Client: The target is a DUF4099 domain-containing protein from Bacteroides faecis, possibly just one domain of it. My binder is an antibody Fv.

Target sequence: MNTVRFELIELPYPTLARFGLTQEMIEDLPMRVLDEICDGRHSPVLPVRVRDEKGELIESRSRFALVRRDDGRPDVVFYPVLESSPLERYV

Starting design: VH: QVQLVETGGGLVQPGGSLRLSCEASEITISKSIMTWVRQAPGKGLEWVSLIFRNGMTLLSDSLKGRFTVSRDNSKNTMNLEMNSLRAGDTAVYYCARPQSFKSSYIGVWGQGTTVTVSS VL: AIQLTQSPSSLSASVGDRVTITCQATHDIGGYLNWYQQKPGKAPKLLIYDASKLHTGVPSRFSGSGFGTTFTFTISSLQPEDIATYFCHQALSLDSIFGPGTKVEIK

What is the site like?

Consultant: It combines a helical region bearing acidic Glu24 and Asp28 and basic Arg32 with a nonpolar patch around Met25, Leu29, Pro30 and Pro47. All structures and changes in binding here come from computation, not measurement. Numbering is sequential along each chain.

Initially, heavy-chain Phe52, Met56 and Leu58 surround target Pro47, while heavy-chain Arg53 pairs with target Glu24 and Asp28. The light chain reaches target Leu29, Arg32 and Pro44. Each design builds on, and is compared with, the best so far, called the reference.

Client: What comes of heavy-chain methionine 56 to valine, phenylalanine 101 to alanine and lysine 102 to arginine?

Consultant: This design is a far poorer predicted binder. Heavy-chain Val56 keeps target Pro47 and gains Met25 but loses Gly20, Val48 and Arg49. The alanine gives up packing against target Asp28 through Pro30, and the arginine makes only glancing contact. Heavy-chain Asn54 also loses its hydrogen bond to target Gly20. No single substitution can be blamed.

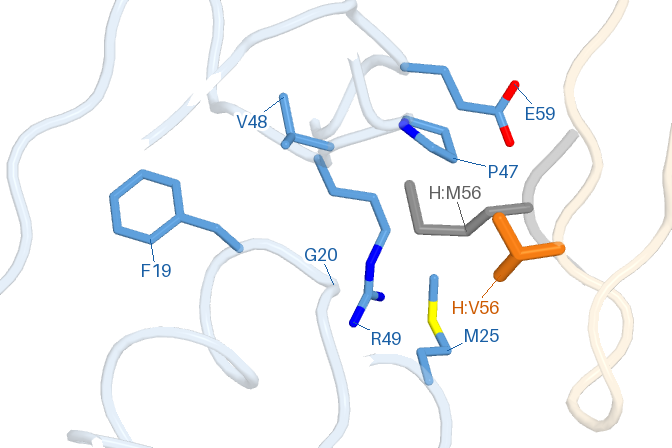
Heavy-chain methionine 56 to valine, old side chain gray and new orange, with target Gly20, Pro47 and Arg49 in blue. Throughout, dashed lines are the polar contacts of just the one model drawn; the text counts only contacts that most of the models share.

Client: And heavy-chain methionine 56 to glutamate and lysine 102 to serine, with light-chain leucine 94 to serine?

Consultant: It scores far below the reference. The methionine and leucine supply nonpolar contact around target Pro47 and Leu29, which polar replacements may forfeit, but this design cannot be placed reliably, so its contacts are unknown.

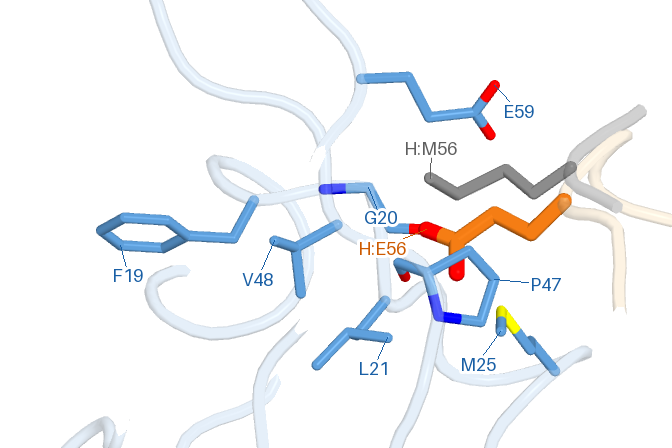
Heavy-chain methionine 56 to glutamate, overlaid on the earlier pose near target Met25, Pro47 and Glu59.

Client: What about heavy-chain asparagine 54 to threonine alone?

Consultant: Predicted binding is much poorer. The asparagine hydrogen-bonds to the backbone of target Gly20. Shorter, branched threonine may be unable to do so, though there is no dependable pose to confirm it.

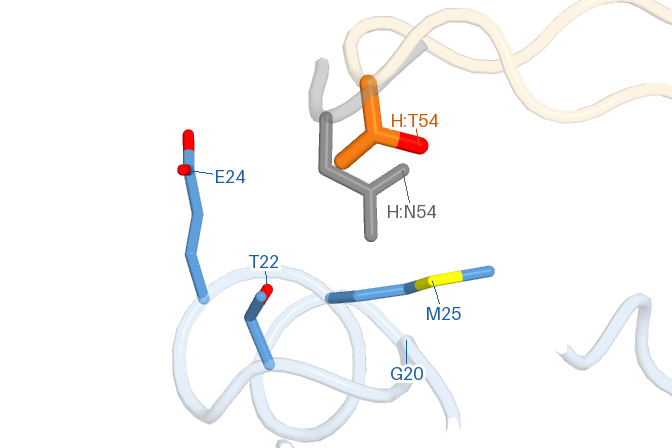
Heavy-chain asparagine 54 to threonine, beside target Gly20 and Thr22.

Client: How about heavy-chain isoleucine 33 to leucine and phenylalanine 101 to serine, with light-chain aspartate 95 to glutamate?

Consultant: This is a better predicted binder and becomes the reference. None of the new side chains holds a steady contact, and the phenylalanine's packing on target Asp28 through Pro30 disappears. The benefit may be indirect: heavy-chain Arg53 gains a hydrogen bond to the target Glu24 backbone, and heavy-chain Lys64 settles against target Arg61.

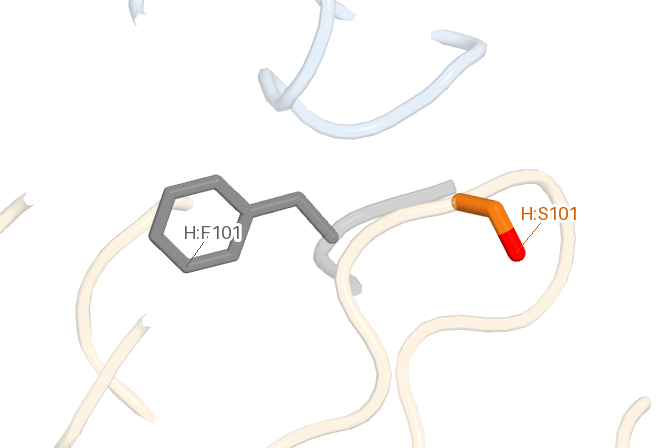
Heavy-chain phenylalanine 101 to serine, with the old binder overlaid on the new pose and no target residue nearby.

Client: What does heavy-chain glutamine 99 to asparagine do?

Consultant: It scores about level, so the reference stays. Neither amide engages the target steadily. Heavy-chain Lys64 stops packing against target Arg61, suggesting that this contact matters little.

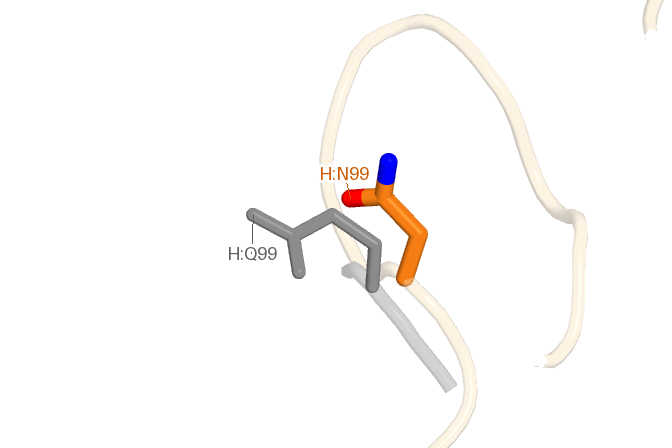
Heavy-chain glutamine 99 to asparagine, with no target residue close enough to draw.

Client: And heavy-chain methionine 56 to tryptophan, with light-chain aspartate 28 to glutamate and serine 93 to glutamate?

Consultant: That design scores below the reference. Tryptophan still covers target Pro47 through Arg49, and light-chain Glu93 gains a salt bridge to target Arg63. However, the pose shifts, light-chain position 28 releases target Arg32, and heavy-chain Asn54 loses hydrogen bonds to target Gly20 and Thr22. Those losses may outweigh the gains.

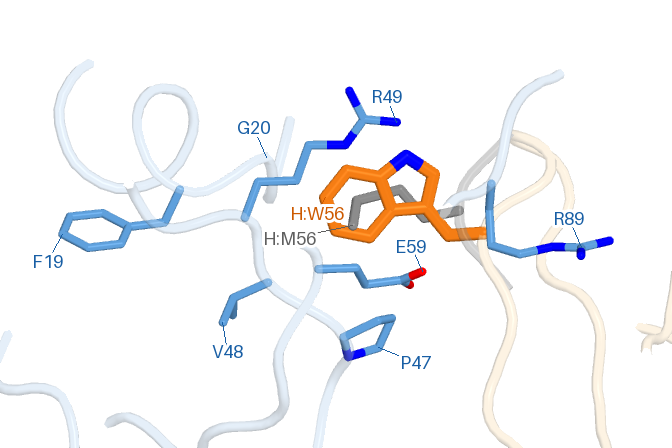
Heavy-chain methionine 56 to tryptophan, near target Gly20, Pro47, Val48 and Arg49.

Client: What about heavy-chain methionine 56 to glutamate by itself?

Consultant: It is a far poorer predicted binder. Glutamate forms a salt bridge with target Arg49, but loses Val48 and lies near the target's like-charged Glu59. Repulsion and the cost of burying a charge probably exceed what the bridge repays.

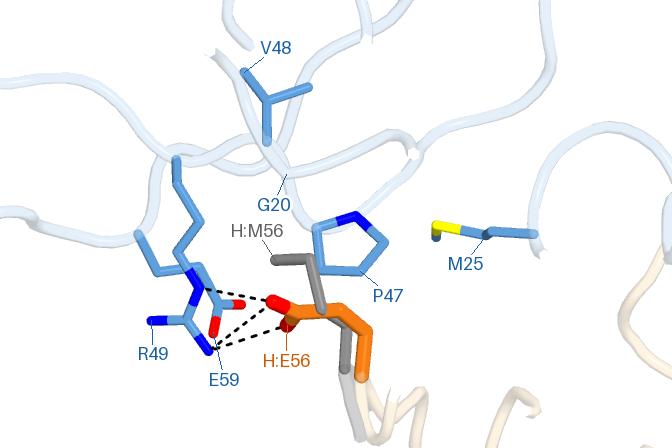
Heavy-chain methionine 56 to glutamate, with target Pro47, Arg49 and Glu59.

Client: Then heavy-chain methionine 56 to glutamine, with light-chain tyrosine 32 to glutamate and leucine 94 to phenylalanine?

Consultant: Predicted binding is essentially unchanged, and the reference stands. Glutamine retains target Pro47 and Arg49 and hydrogen-bonds to the Pro47 backbone. Light-chain Glu32 still meets target Arg32, while light-chain Phe94 keeps target Leu29 and trades Pro30 and Pro44 for Asp28 and Leu46. Neutral glutamine seems easier to accommodate at heavy-chain 56 than glutamate, although its companions could be compensating.

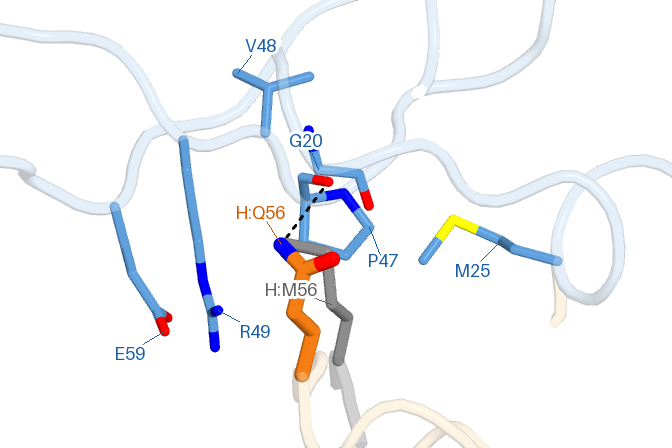
Heavy-chain methionine 56 to glutamine, beside target Met25, Pro47 and Arg49.

Client: How do heavy-chain threonine 57 to serine and serine 100 to threonine fare with light-chain alanine 91 to leucine?

Consultant: Together they score above the reference and are carried forward. Heavy-chain position 100 goes from resting against target Asp28 to hydrogen-bonding with its backbone. Heavy-chain Ser57 and light-chain Leu91 only graze target Pro47 and Pro30, respectively. The new bond may help, but its share is not isolated.

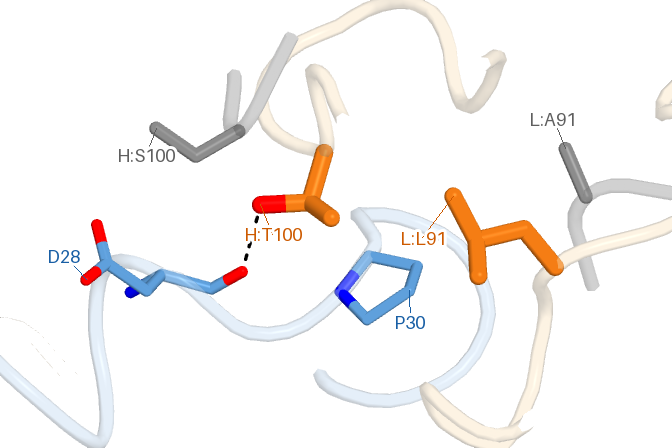
Heavy-chain serine 100 to threonine and light-chain alanine 91 to leucine, with target Asp28 and Pro30.

Client: What of heavy-chain phenylalanine 52 to tyrosine, serine 57 to isoleucine and threonine 100 to tyrosine?

Consultant: The result falls far below the reference. Heavy-chain Tyr52 keeps target Met25 and Pro47, and the isoleucine stays marginal. Heavy-chain Tyr100 exchanges the backbone bond for packing along target Asp28 through Pro30. Despite gains elsewhere, heavy-chain Asn54 and Leu58 lose target Thr22 and Leu46, respectively, so the added bulk may unsettle their loop.

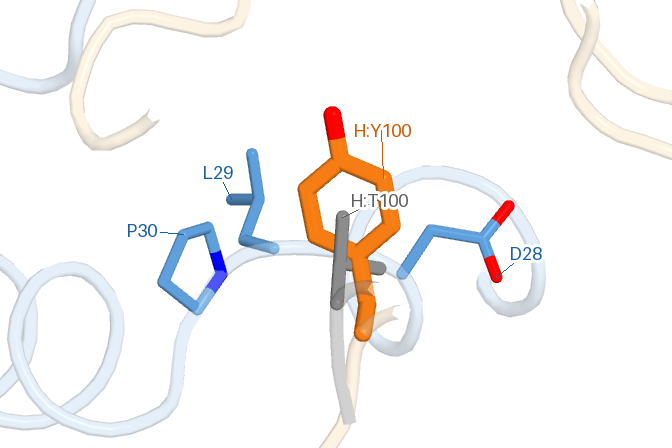
Heavy-chain threonine 100 to tyrosine, alongside target Asp28, Leu29 and Pro30.

Client: And heavy-chain leucine 33 to lysine, with light-chain leucine 92 to glutamate and leucine 94 to threonine?

Consultant: These make a much poorer predicted binder. Lysine hydrogen-bonds to the target Asp28 backbone as heavy-chain Thr100 lets go of it. Glutamate replaces packing on target Arg32 with a salt bridge, and light-chain Thr94 loses the leucine's close fit to target Leu29 and Pro30. New polar links apparently cannot replace the lost nonpolar contact.

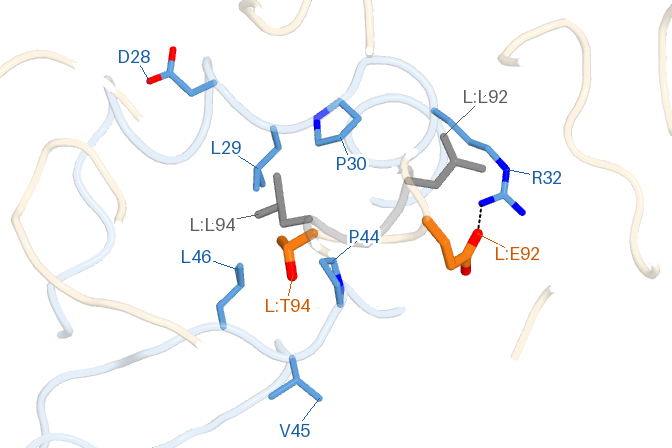
Light-chain leucine 94 to threonine and leucine 92 to glutamate, near target Leu29, Pro30 and Arg32.

Client: What follows from heavy-chain phenylalanine 52 to tyrosine and arginine 53 to lysine, with light-chain isoleucine 29 to tyrosine?

Consultant: The design scores far below the reference. Both heavy-chain replacements keep their partners, including the salt bridges to target Glu24 and Asp28, and light-chain Tyr29 gains packing on target Arg32. Heavy-chain Asn54 loses its bond to target Thr22, but the contacts hardly explain so large a drop.

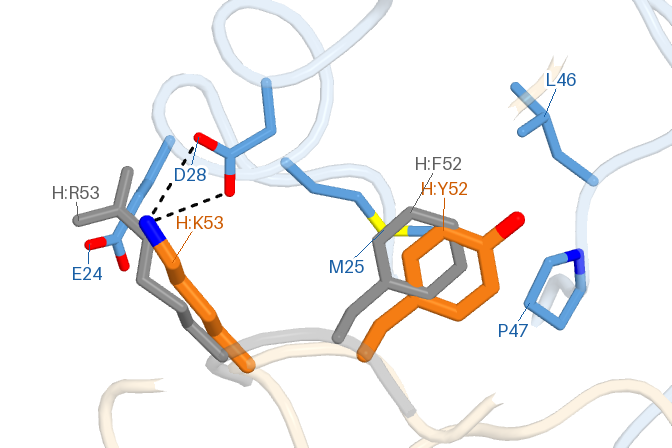
Heavy-chain phenylalanine 52 to tyrosine and arginine 53 to lysine, with target Glu24, Met25, Asp28 and Pro47.

Client: How about heavy-chain asparagine 54 to tyrosine and leucine 58 to methionine, with light-chain tyrosine 32 to tryptophan?

Consultant: That is a poorer predicted binder. Heavy-chain Tyr54 leans on target Glu24 instead of bonding to Gly20 and Thr22. The methionine keeps target Pro47 but loses Leu46, while tryptophan preserves packing on target Arg32. Either heavy-chain loss could contribute.

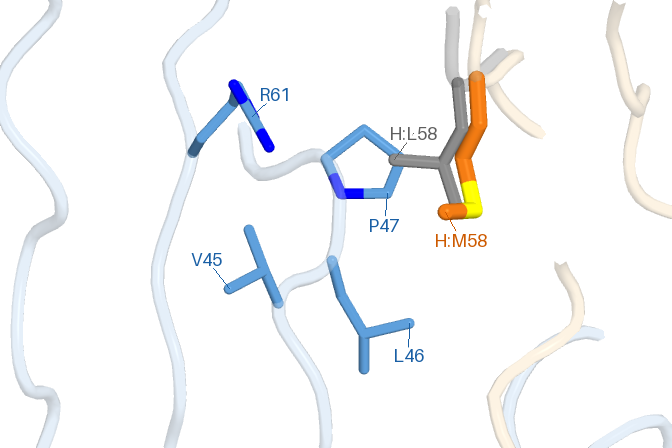
Heavy-chain leucine 58 to methionine, near target Leu46, Pro47 and Arg61.

Client: And heavy-chain leucine 58 to glycine, with light-chain glycine 30 to asparagine and leucine 92 to proline?

Consultant: It comes in below the reference. Glycine has no side chain to cover target Leu46 and Pro47, proline only brushes target Arg32 where leucine packs, and asparagine finds no lasting partner. Reduced packing is a plausible cause.

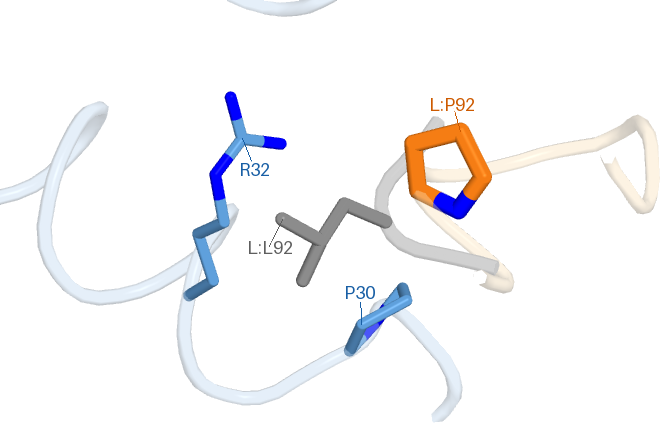
Light-chain leucine 92 to proline, beside target Pro30 and Arg32.

Client: What does heavy-chain proline 98 to valine do?

Consultant: It gives a better predicted binder, the new reference. Neither residue steadily touches the target, but heavy-chain Ser101 gains a backbone-to-backbone hydrogen bond with target Met31. Light-chain Tyr32 also bonds to the target Arg32 backbone, and light-chain Leu92 reaches target Pro30. Removing proline's rigid ring may let the loop seat better.

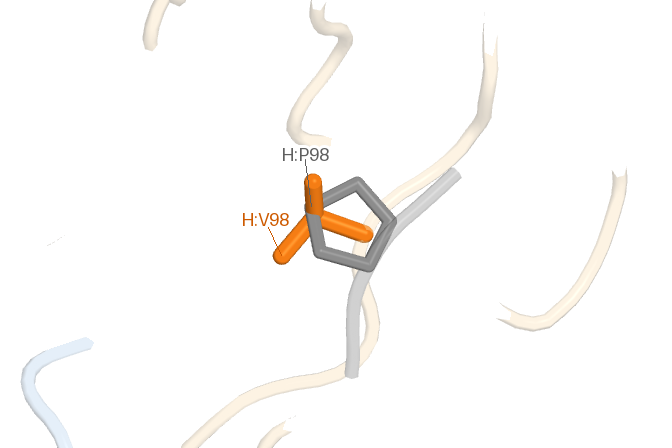
Heavy-chain proline 98 to valine, with no target residue within drawing range.

Client: What about heavy-chain methionine 56 to tryptophan and leucine 58 to valine, with light-chain tyrosine 32 to glutamine?

Consultant: This scores far below the reference. Tryptophan still spans target Pro47 through Arg49, but valine scarcely reaches that proline and heavy-chain Phe52 leaves it. Glutamine loses the tyrosine's bond and packing at target Arg32, and heavy-chain Asp61 loses its salt bridge to target Arg61. Both chains appear to loosen.

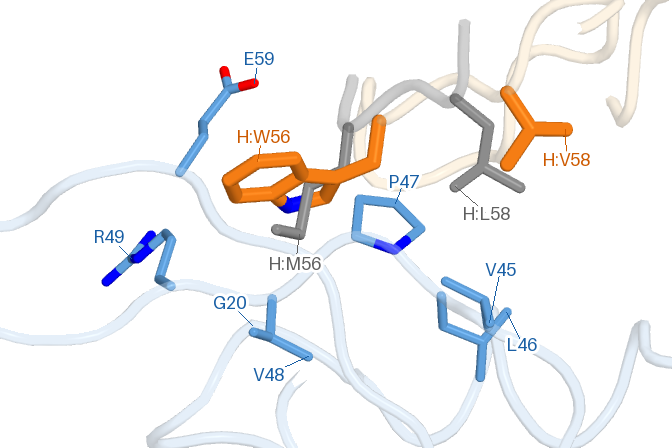
Heavy-chain methionine 56 to tryptophan and leucine 58 to valine, around target Leu46, Pro47 and Arg49.

Client: And heavy-chain serine 101 to tyrosine?

Consultant: It roughly ties with the reference and is not kept. The backbone bond to target Met31 survives, and the ring adds packing on target Met31 and Leu34. That may be offset by losing the light-chain Tyr32 bond to target Arg32 and the light-chain Leu92 contact with target Pro30.

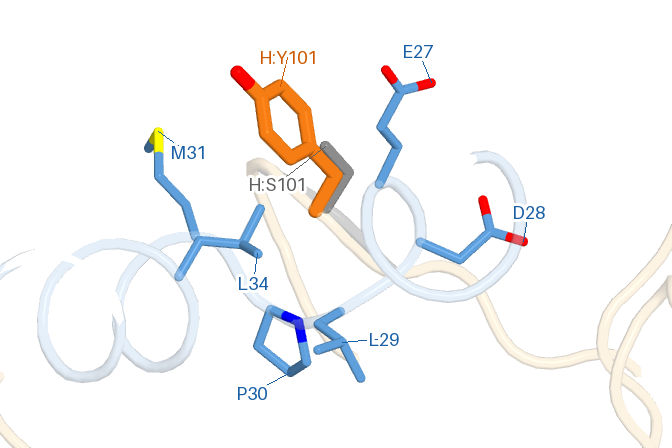
Heavy-chain serine 101 to tyrosine, near target Pro30, Met31 and Leu34.

Client: What happens with heavy-chain threonine 100 to leucine?

Consultant: It scores about the same, so threonine stays. Leucine only skims target Asp28 and Pro30, dropping the backbone bond, and heavy-chain Arg53 loses its salt bridge to target Glu24. Neither link seems essential here, though light-chain Leu94 may compensate by reaching target Pro44.

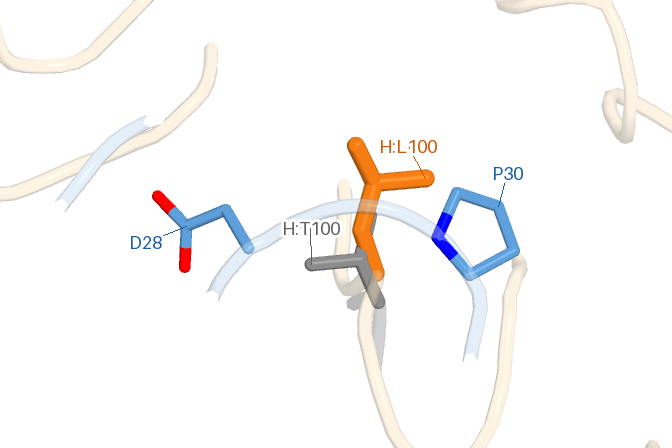
Heavy-chain threonine 100 to leucine, beside target Asp28 and Pro30.

Client: Which design is best overall?

Consultant: The reference that adds heavy-chain Val98 is best, with this sequence: VH: QVQLVETGGGLVQPGGSLRLSCEASEITISKSLMTWVRQAPGKGLEWVSLIFRNGMSLLSDSLKGRFTVSRDNSKNTMNLEMNSLRAGDTAVYYCARVQTSKSSYIGVWGQGTTVTVSS VL: AIQLTQSPSSLSASVGDRVTITCQATHDIGGYLNWYQQKPGKAPKLLIYDASKLHTGVPSRFSGSGFGTTFTFTISSLQPEDIATYFCHQLLSLESIFGPGTKVEIK

It is a far better predicted binder than the start, with a confidently modelled interface. It also carries heavy-chain Leu33, Ser57, Thr100 and Ser101, and light-chain Leu91 and Glu95.

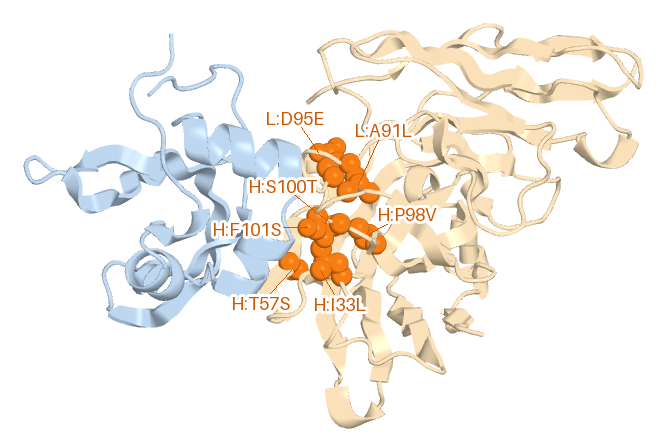
The final complex, with target pale blue, binder pale orange and side chains that differ from the start as orange spheres.

Client: So what does this target want from a binder?

Consultant: The predictions favor nonpolar cover around target Pro47 from heavy-chain Phe52, Met56 and Leu58. Beside it, they favor asparagine at heavy-chain 54, bonding to target Gly20 and Thr22, and positive heavy-chain Arg53 facing target Glu24 and Asp28. Light-chain Leu92, Leu94 and aromatic Tyr32 cover target Leu29, Pro30 and Arg32. Valine is preferred to proline at heavy-chain 98, while heavy-chain 101 meets target Met31 through its backbone and accepts serine or tyrosine.

The clearest things to avoid are glutamate at heavy-chain 56 and threonine at heavy-chain 54. Less certainly, because the substitutions come in groups, the predictions disfavor tyrosine at heavy-chain 52, tryptophan at heavy-chain 56, smaller residues at heavy-chain 58 and small polar ones at light-chain 94.